# A minibinder against a putative aspartate aminotransferase

The binder covered a patch of a putative aspartate aminotransferase from Pseudomonadaceae where strands rich in aromatic side chains met glycine-containing loops and neighbouring helices. An arginine lay among the aromatic rings. The 90-residue minibinder faced this surface mainly with its own strands.

Target sequence: MGFLAEQVAAYRQRRDVLVAALGQVAGLEVLVPQGGFFVFVRCAGLLGRYRPDGQRVNSDADVVAWLLESGVAGVAGSAYGLSPWFRLSIATATDTVREAGRRIARACAQLHSGETT

Starting binder sequence: MKVEKEKIENGVDFEVEYENKKINIAVDDDELNLEVWGRVSKEEVKETAKKVVELAEKILKENGIEVNAEVTVPIMGEDKLYEVKEIKKI

All structures and outcomes here were computed, and none was measured in an assay. Each trial made one or more replacements in the binder and was compared with the baseline, the best design up to that point.

## The rim near target Tyr80 and Pro33

Trial 1 was R39L/P74Q. Binder Arg39, in a loop, had made a backbone hydrogen bond with target Tyr80 and rested against Gly81, while binder Pro74, on strand 5, had lain on target Pro33. Predicted affinity came out about even with the baseline, which was kept. Leu39 only grazed target Tyr80 to Leu82, and Gln74 only brushed the target's Pro33 loop, suggesting that this design could tolerate a looser rim.

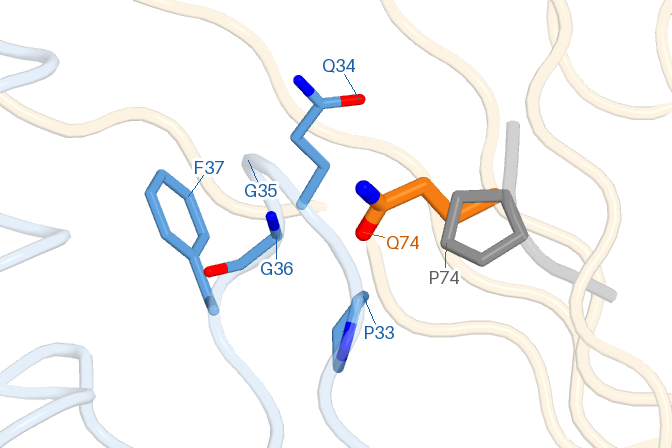
P74Q beside target Pro33 to Phe37, with the old side chain in gray, the new one in orange and target residues in blue. Dashes in these pictures mark polar contacts in a single prediction; the description keeps to bonds found in a majority of the models.

Trial 2 looked at K22L on strand 3, where the lysine had leaned on target Val75 and Tyr80. The predicted call was no real change in binding, and the baseline stood. Leu22 touched target Tyr80 and Arg87, and binder Arg39 gained a hydrogen bond to the backbone of target Gly81. Leucine probably stood in for the lysine's hydrocarbon stem, with the positive charge being dispensable.

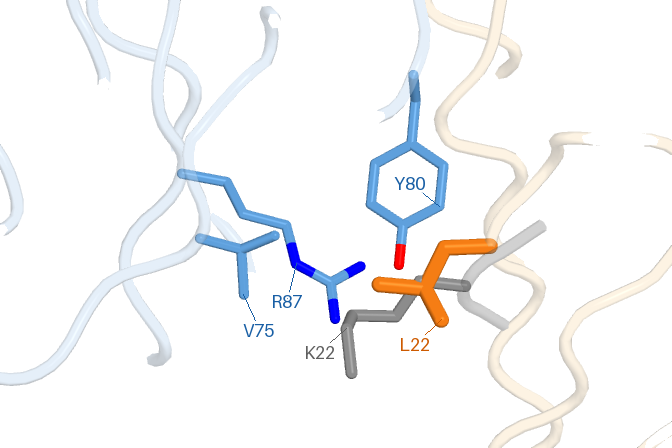
K22L with target Val75, Tyr80 and Arg87.

## The strands facing target Arg87

Trial 3 combined E9Q/N24I/E35K. Binder Glu9, in a loop, had formed a salt bridge with target Arg14, and Asn24 on strand 3 had touched target Phe38. Binder Glu35, on strand 4, had paired with target Arg87 beside Phe38 and Phe40. Modelled binding showed a loss relative to the baseline. The variant could not be placed reliably on the target. Repulsion between Lys35 and target Arg87 was one plausible cause, inseparable from the other changes.

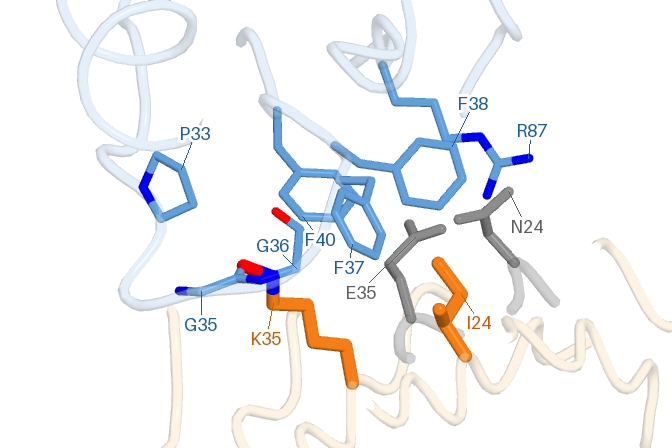
E35K and N24I with target Phe37, Phe38, Phe40 and Arg87.

Trial 4, K22E, reversed the charge of the lysine lying against target Val75 and Tyr80. Its predicted affinity came out behind the baseline, with no dependable bound arrangement. Since leucine had been tolerated, the likelier problem was the new carboxylate, placed against a largely nonpolar spot and near the binder's own Glu17.

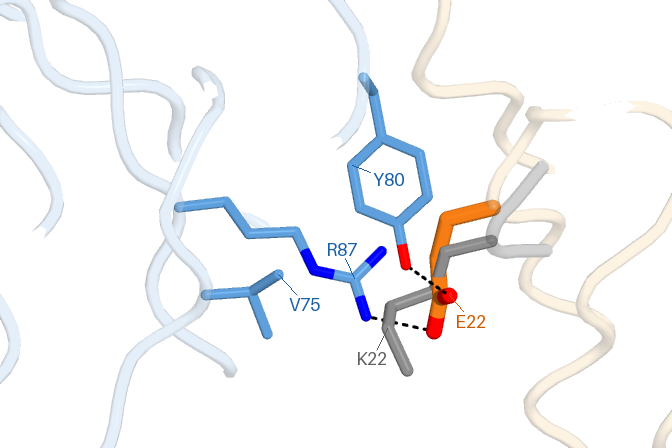
K22E with target Val75, Tyr80 and Arg87.

Trial 5 looked at E35N, replacing the glutamate that had contacted target Phe38 and Phe40 and formed a salt bridge with Arg87. The predicted call was enhanced binding, and this variant became the baseline. Asn35 still touched both rings and now met Arg87 through a hydrogen bond. Binder Asn33 gained contact with target Gly36, and binder Arg39 reached target Leu82 and the Gly81 backbone. A short neutral amide probably cost less to strip of water between aromatic rings, while still giving the arginine a partner.

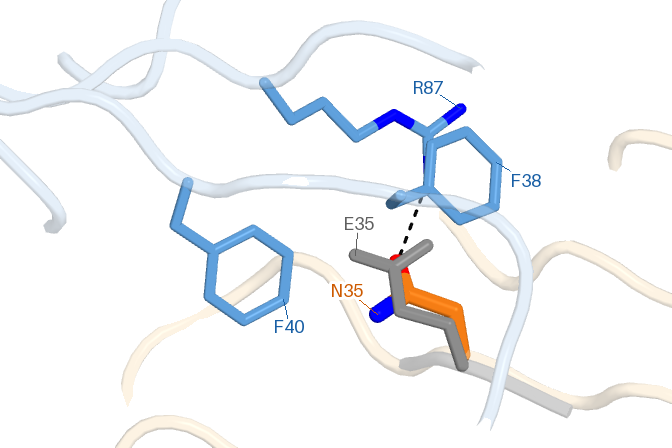
E35N with target Phe38, Phe40 and Arg87.

## Target Phe40 and the flanking loops

Trial 6 was K21L/M76A. Binder Lys21, on strand 3, had hardly reached target Tyr80, whereas Met76 on strand 5 had nestled among target Leu31, Phe40, Leu82 and Trp85. The computed result for binding was a large loss relative to the baseline, and no trustworthy complex emerged. Alanine probably left that hydrophobic patch uncovered, although M76A was not tried alone.

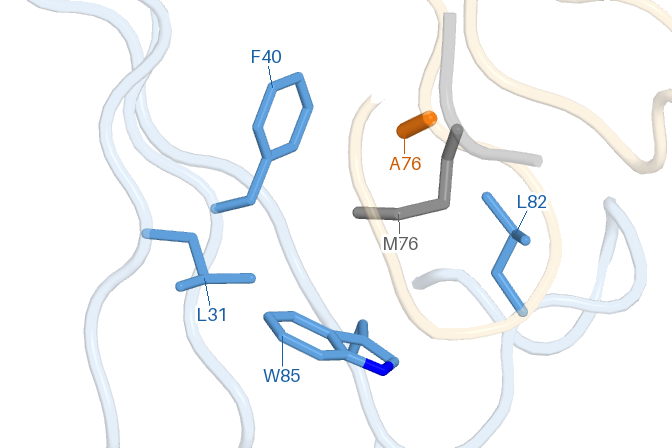
M76A with target Leu31, Phe40, Leu82 and Trp85.

Trial 7 was E31D/R39V/E83R. Binder Glu31 had skimmed target Leu4 and Gln7, and binder Arg39 had run along target Tyr80 to Leu82. Glu83, on binder strand 6, had lain against target Pro33 and Gln34, hydrogen bonding to the backbone of Gln34 and Gly35. Predicted affinity fell behind the baseline, and the variant's placement was uncertain. Arginine could not accept hydrogen bonds as the carboxylate had, and branched valine may have disturbed the binder's loop, but neither effect was isolated.

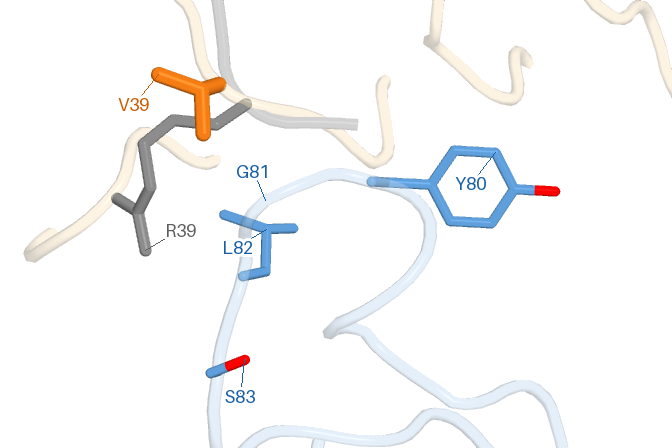
R39V with target Tyr80, Gly81, Leu82 and Ser83.

Trial 8 looked at K22F/N35L/G38I. In the binder, Lys22 had touched target Val75 and Tyr80, Asn35 had hydrogen bonded to target Arg87, and loop residue Gly38 had lightly met target Tyr80 and Leu82. The prediction was reduced binding, without a well-defined complex. Leu35 could offer the arginine no side-chain hydrogen bond, and isoleucine may have strained a loop suited to glycine. The added ring at position 22 could also have contributed.

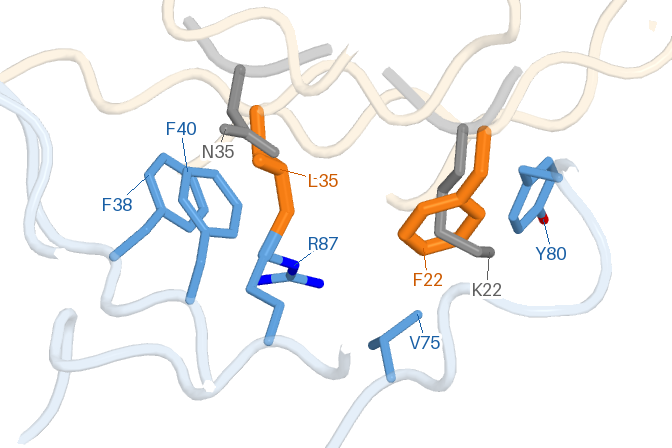
N35L and K22F with target Phe38, Phe40, Val75, Tyr80 and Arg87.

Trial 9 made N33Y/W37F on strand 4. Binder Asn33 had touched target Gly36 and Phe37, hydrogen bonding to the Gly36 backbone. Binder Trp37 had filled a pocket whose lining included target Phe40, Tyr80, Leu82, Trp85 and Arg87, with hydrogen bonds to the backbone of Val75 and Ala76. Modelled binding was roughly at parity with the baseline, so neither replacement was kept. Tyr33 lay over target Gly35 and Gly36, and the new phenylalanine retained most pocket contacts without those hydrogen bonds. Nonpolar filling seemed to matter more there than the indole's polar group.

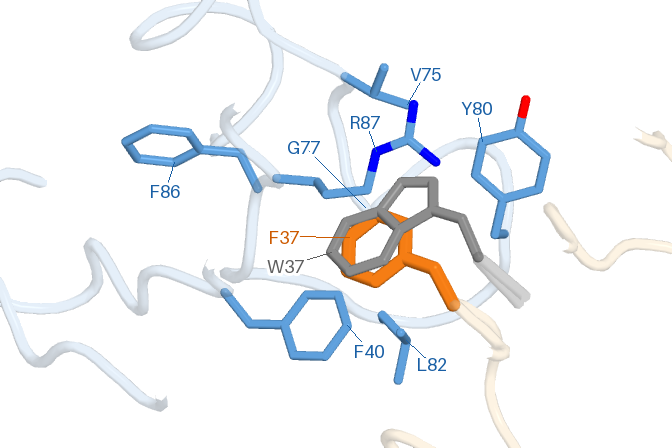
W37F among target Phe40, Val75, Tyr80, Leu82 and Arg87.

## From target Phe37 across to Trp85

Trial 10 was E17A/A26H. Binder Glu17, on strand 2, had rested on target Tyr80 and hydrogen bonded to it, while Ala26 on strand 3 had scarcely met target Phe37. Expected affinity came out behind the baseline. With no reliable bound model, the cause could have been the missing tyrosine partner, a poorly accommodated histidine, or both.

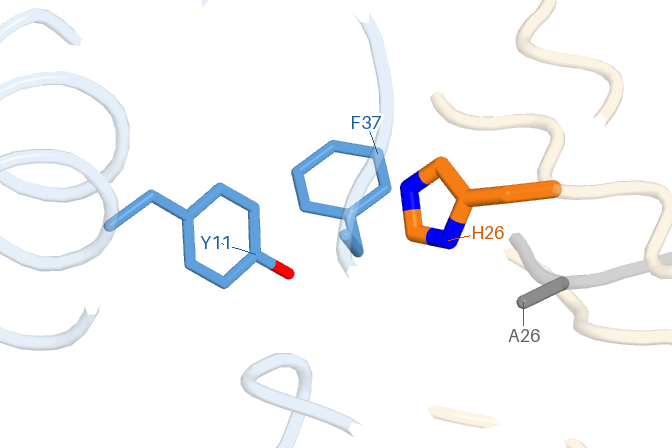
A26H with target Tyr11 and Phe37.

Trial 11 looked at D28W/W37V/R39M. Binder Asp28, on strand 3, had hydrogen bonded to target Tyr11 and touched Phe37. Binder Trp37 had occupied the pocket, with Arg39 holding the adjacent target backbone. The predicted call was sharply reduced binding, and the binder found no convincing position. Valine may have been too short for the pocket, though a bulky tryptophan at position 28 or the loop change could also have interfered.

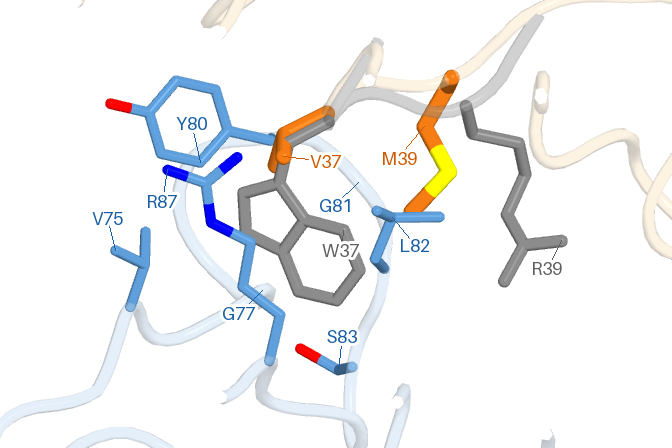
W37V and R39M, laid onto the earlier design's pose, with target Val75, Tyr80, Gly81, Leu82 and Arg87.

Trial 12 was N33I/W37P/M76K. Binder Asn33 had bonded to the backbone of target Gly36, while binder Trp37 and Met76 had shared target Phe40, Leu82 and Trp85. Computed binding showed a large loss relative to the baseline. No contacts could be read with confidence, but chemistry suggested likely causes: proline tends to disrupt strand pairing, and lysine would have brought a charge into a hydrophobic patch.

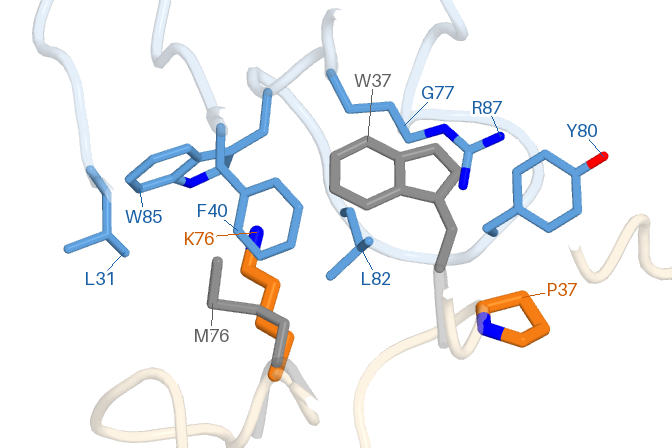
W37P and M76K, laid onto the earlier design's pose, with target Leu31, Phe40, Leu82 and Trp85.

Trial 13 made K22L/N24D on strand 3, where Lys22 had contacted target Val75 and Tyr80, and Asn24 had contacted target Phe38. Predicted affinity came out ahead, and both replacements joined E35N in the baseline. Leu22 stayed on Tyr80, while Asp24 kept the Phe38 contact and added a salt bridge to target Arg87. Binder Glu9 also reached target Ala93. The salt bridge was the likelier source of the gain, since K22L alone had been neutral, though that comparison predated E35N.

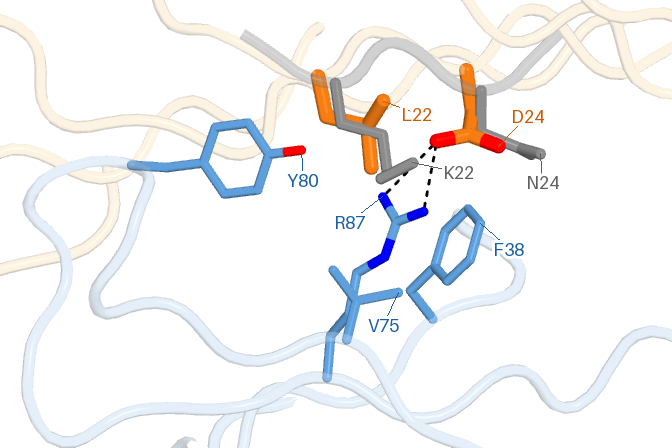
K22L and N24D with target Phe38, Val75, Tyr80 and Arg87.

Trial 14 looked at A26Y/W37L/M76I. In this baseline, binder Ala26 had touched target Phe37, binder Trp37 had filled the pocket, and binder Met76 had covered target Leu31, Phe40, Leu82 and Trp85. The prediction was enhanced binding, and all three were carried forward.

Tyr26 lay against target Phe37. Leu37 met target Phe40, Val75, Gly77, Tyr80 and Arg87, and Ile76 kept the methionine's partners except Leu31. Binder Glu9 left target Ala93 for Phe37, Ala91 and the Thr92 backbone, while binder Asp28 and Asn33 lost touch with Phe37. A larger ring at position 26 and compact aliphatic groups at the centre may have let the sheet settle better, but no single replacement could be credited.

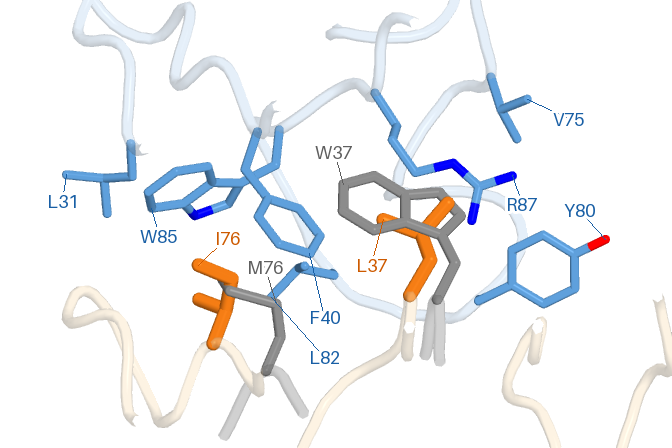
W37L and M76I with target Phe40, Val75, Tyr80, Leu82, Trp85 and Arg87.

## Strand 5 and the binder's periphery

Trial 15, P74N, replaced the proline resting on target Pro33. Modelled binding showed a loss relative to the baseline. Asn74 still touched Pro33, but binder Asn35 lost target Phe38, and binder Glu9 lost target Ala91 and Thr92. Binder Ile8 gained target Phe37 and Ala91, and binder Asn33 gained target Gly35. This hinted at a shift across the interface, though the contacts did not explain why glutamine had been tolerated here in trial 1.

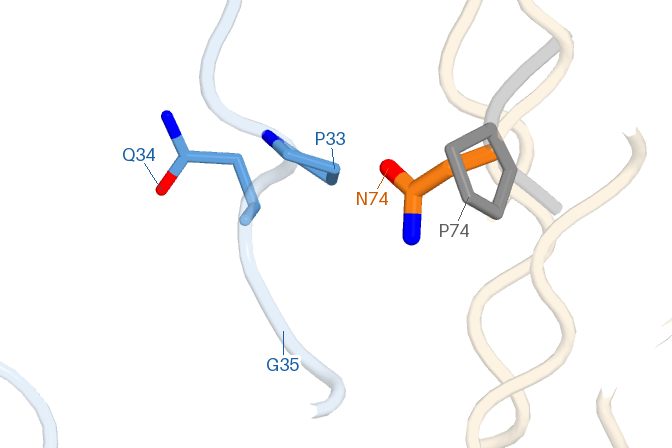
P74N with target Pro33, Gln34 and Gly35.

Trial 16 was D13E/N20G/V67Y. Binder Asp13 and Val67, on strands 2 and 5, had made no lasting target contact, and loop residue Asn20 had only skirted target Ala79 to Gly81. Predicted affinity came out behind the baseline. Glu13 grazed target Phe38, Gly20 grazed target Tyr80, and Tyr67 found no steady partner. Binder Glu9 lost its salt bridge to target Arg14 and its contacts with Phe37 and Ala91, so the effect may have been indirect.

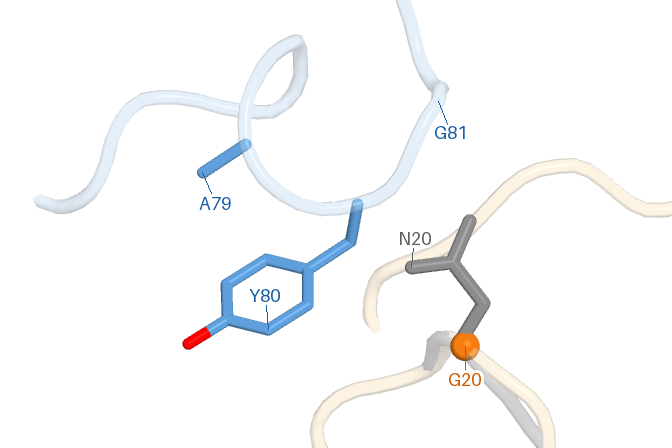
N20G with target Ala79, Tyr80 and Gly81.

## The whole interface

The best design was that of trial 14, carrying K22L/N24D/A26Y/E35N/W37L/M76I. It was predicted to bind far better than the start, and its interface was modelled with confidence.

Final binder sequence: MKVEKEKIENGVDFEVEYENKLIDIYVDDDELNLNVLGRVSKEEVKETAKKVVELAEKILKENGIEVNAEVTVPIIGEDKLYEVKEIKKI

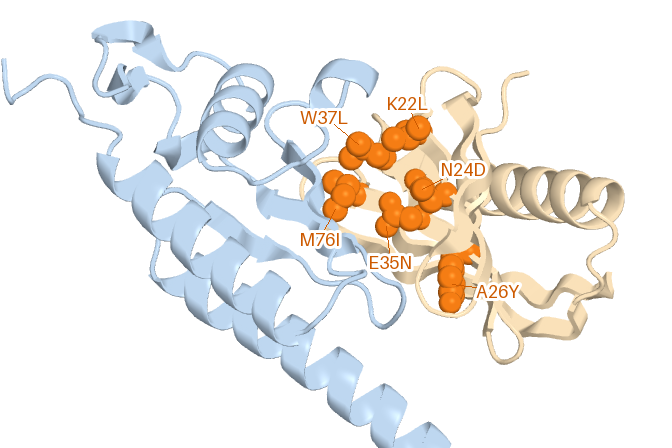
The final complex, with the target in pale blue, the binder in pale orange and side chains that differ from the start as orange spheres.

The predictions favored a hydrophobic centre, with binder Leu37, Ile76 and Leu81 gathered around target Phe40. Position 37 accepted an aromatic ring or leucine, and position 76 methionine or isoleucine. Around them, binder Tyr26 covered target Phe37, Leu22 met target Tyr80, and Pro74 met target Pro33.

For target Arg87, the favored partners were acids at binder positions 15 and 24 and a small neutral amide at 35. The rim retained polar links from binder Glu9 to target Arg14, from Glu17 and the Arg39 backbone to target Tyr80, and from Glu83 to the target Gln34 backbone, though none was tested alone.

The clearest replacements to avoid were glutamate at binder position 22 and asparagine at 74. With less certainty, because they came in combinations, the predictions also disfavored lysine or leucine at 35, valine or proline at 37, and alanine or lysine at 76.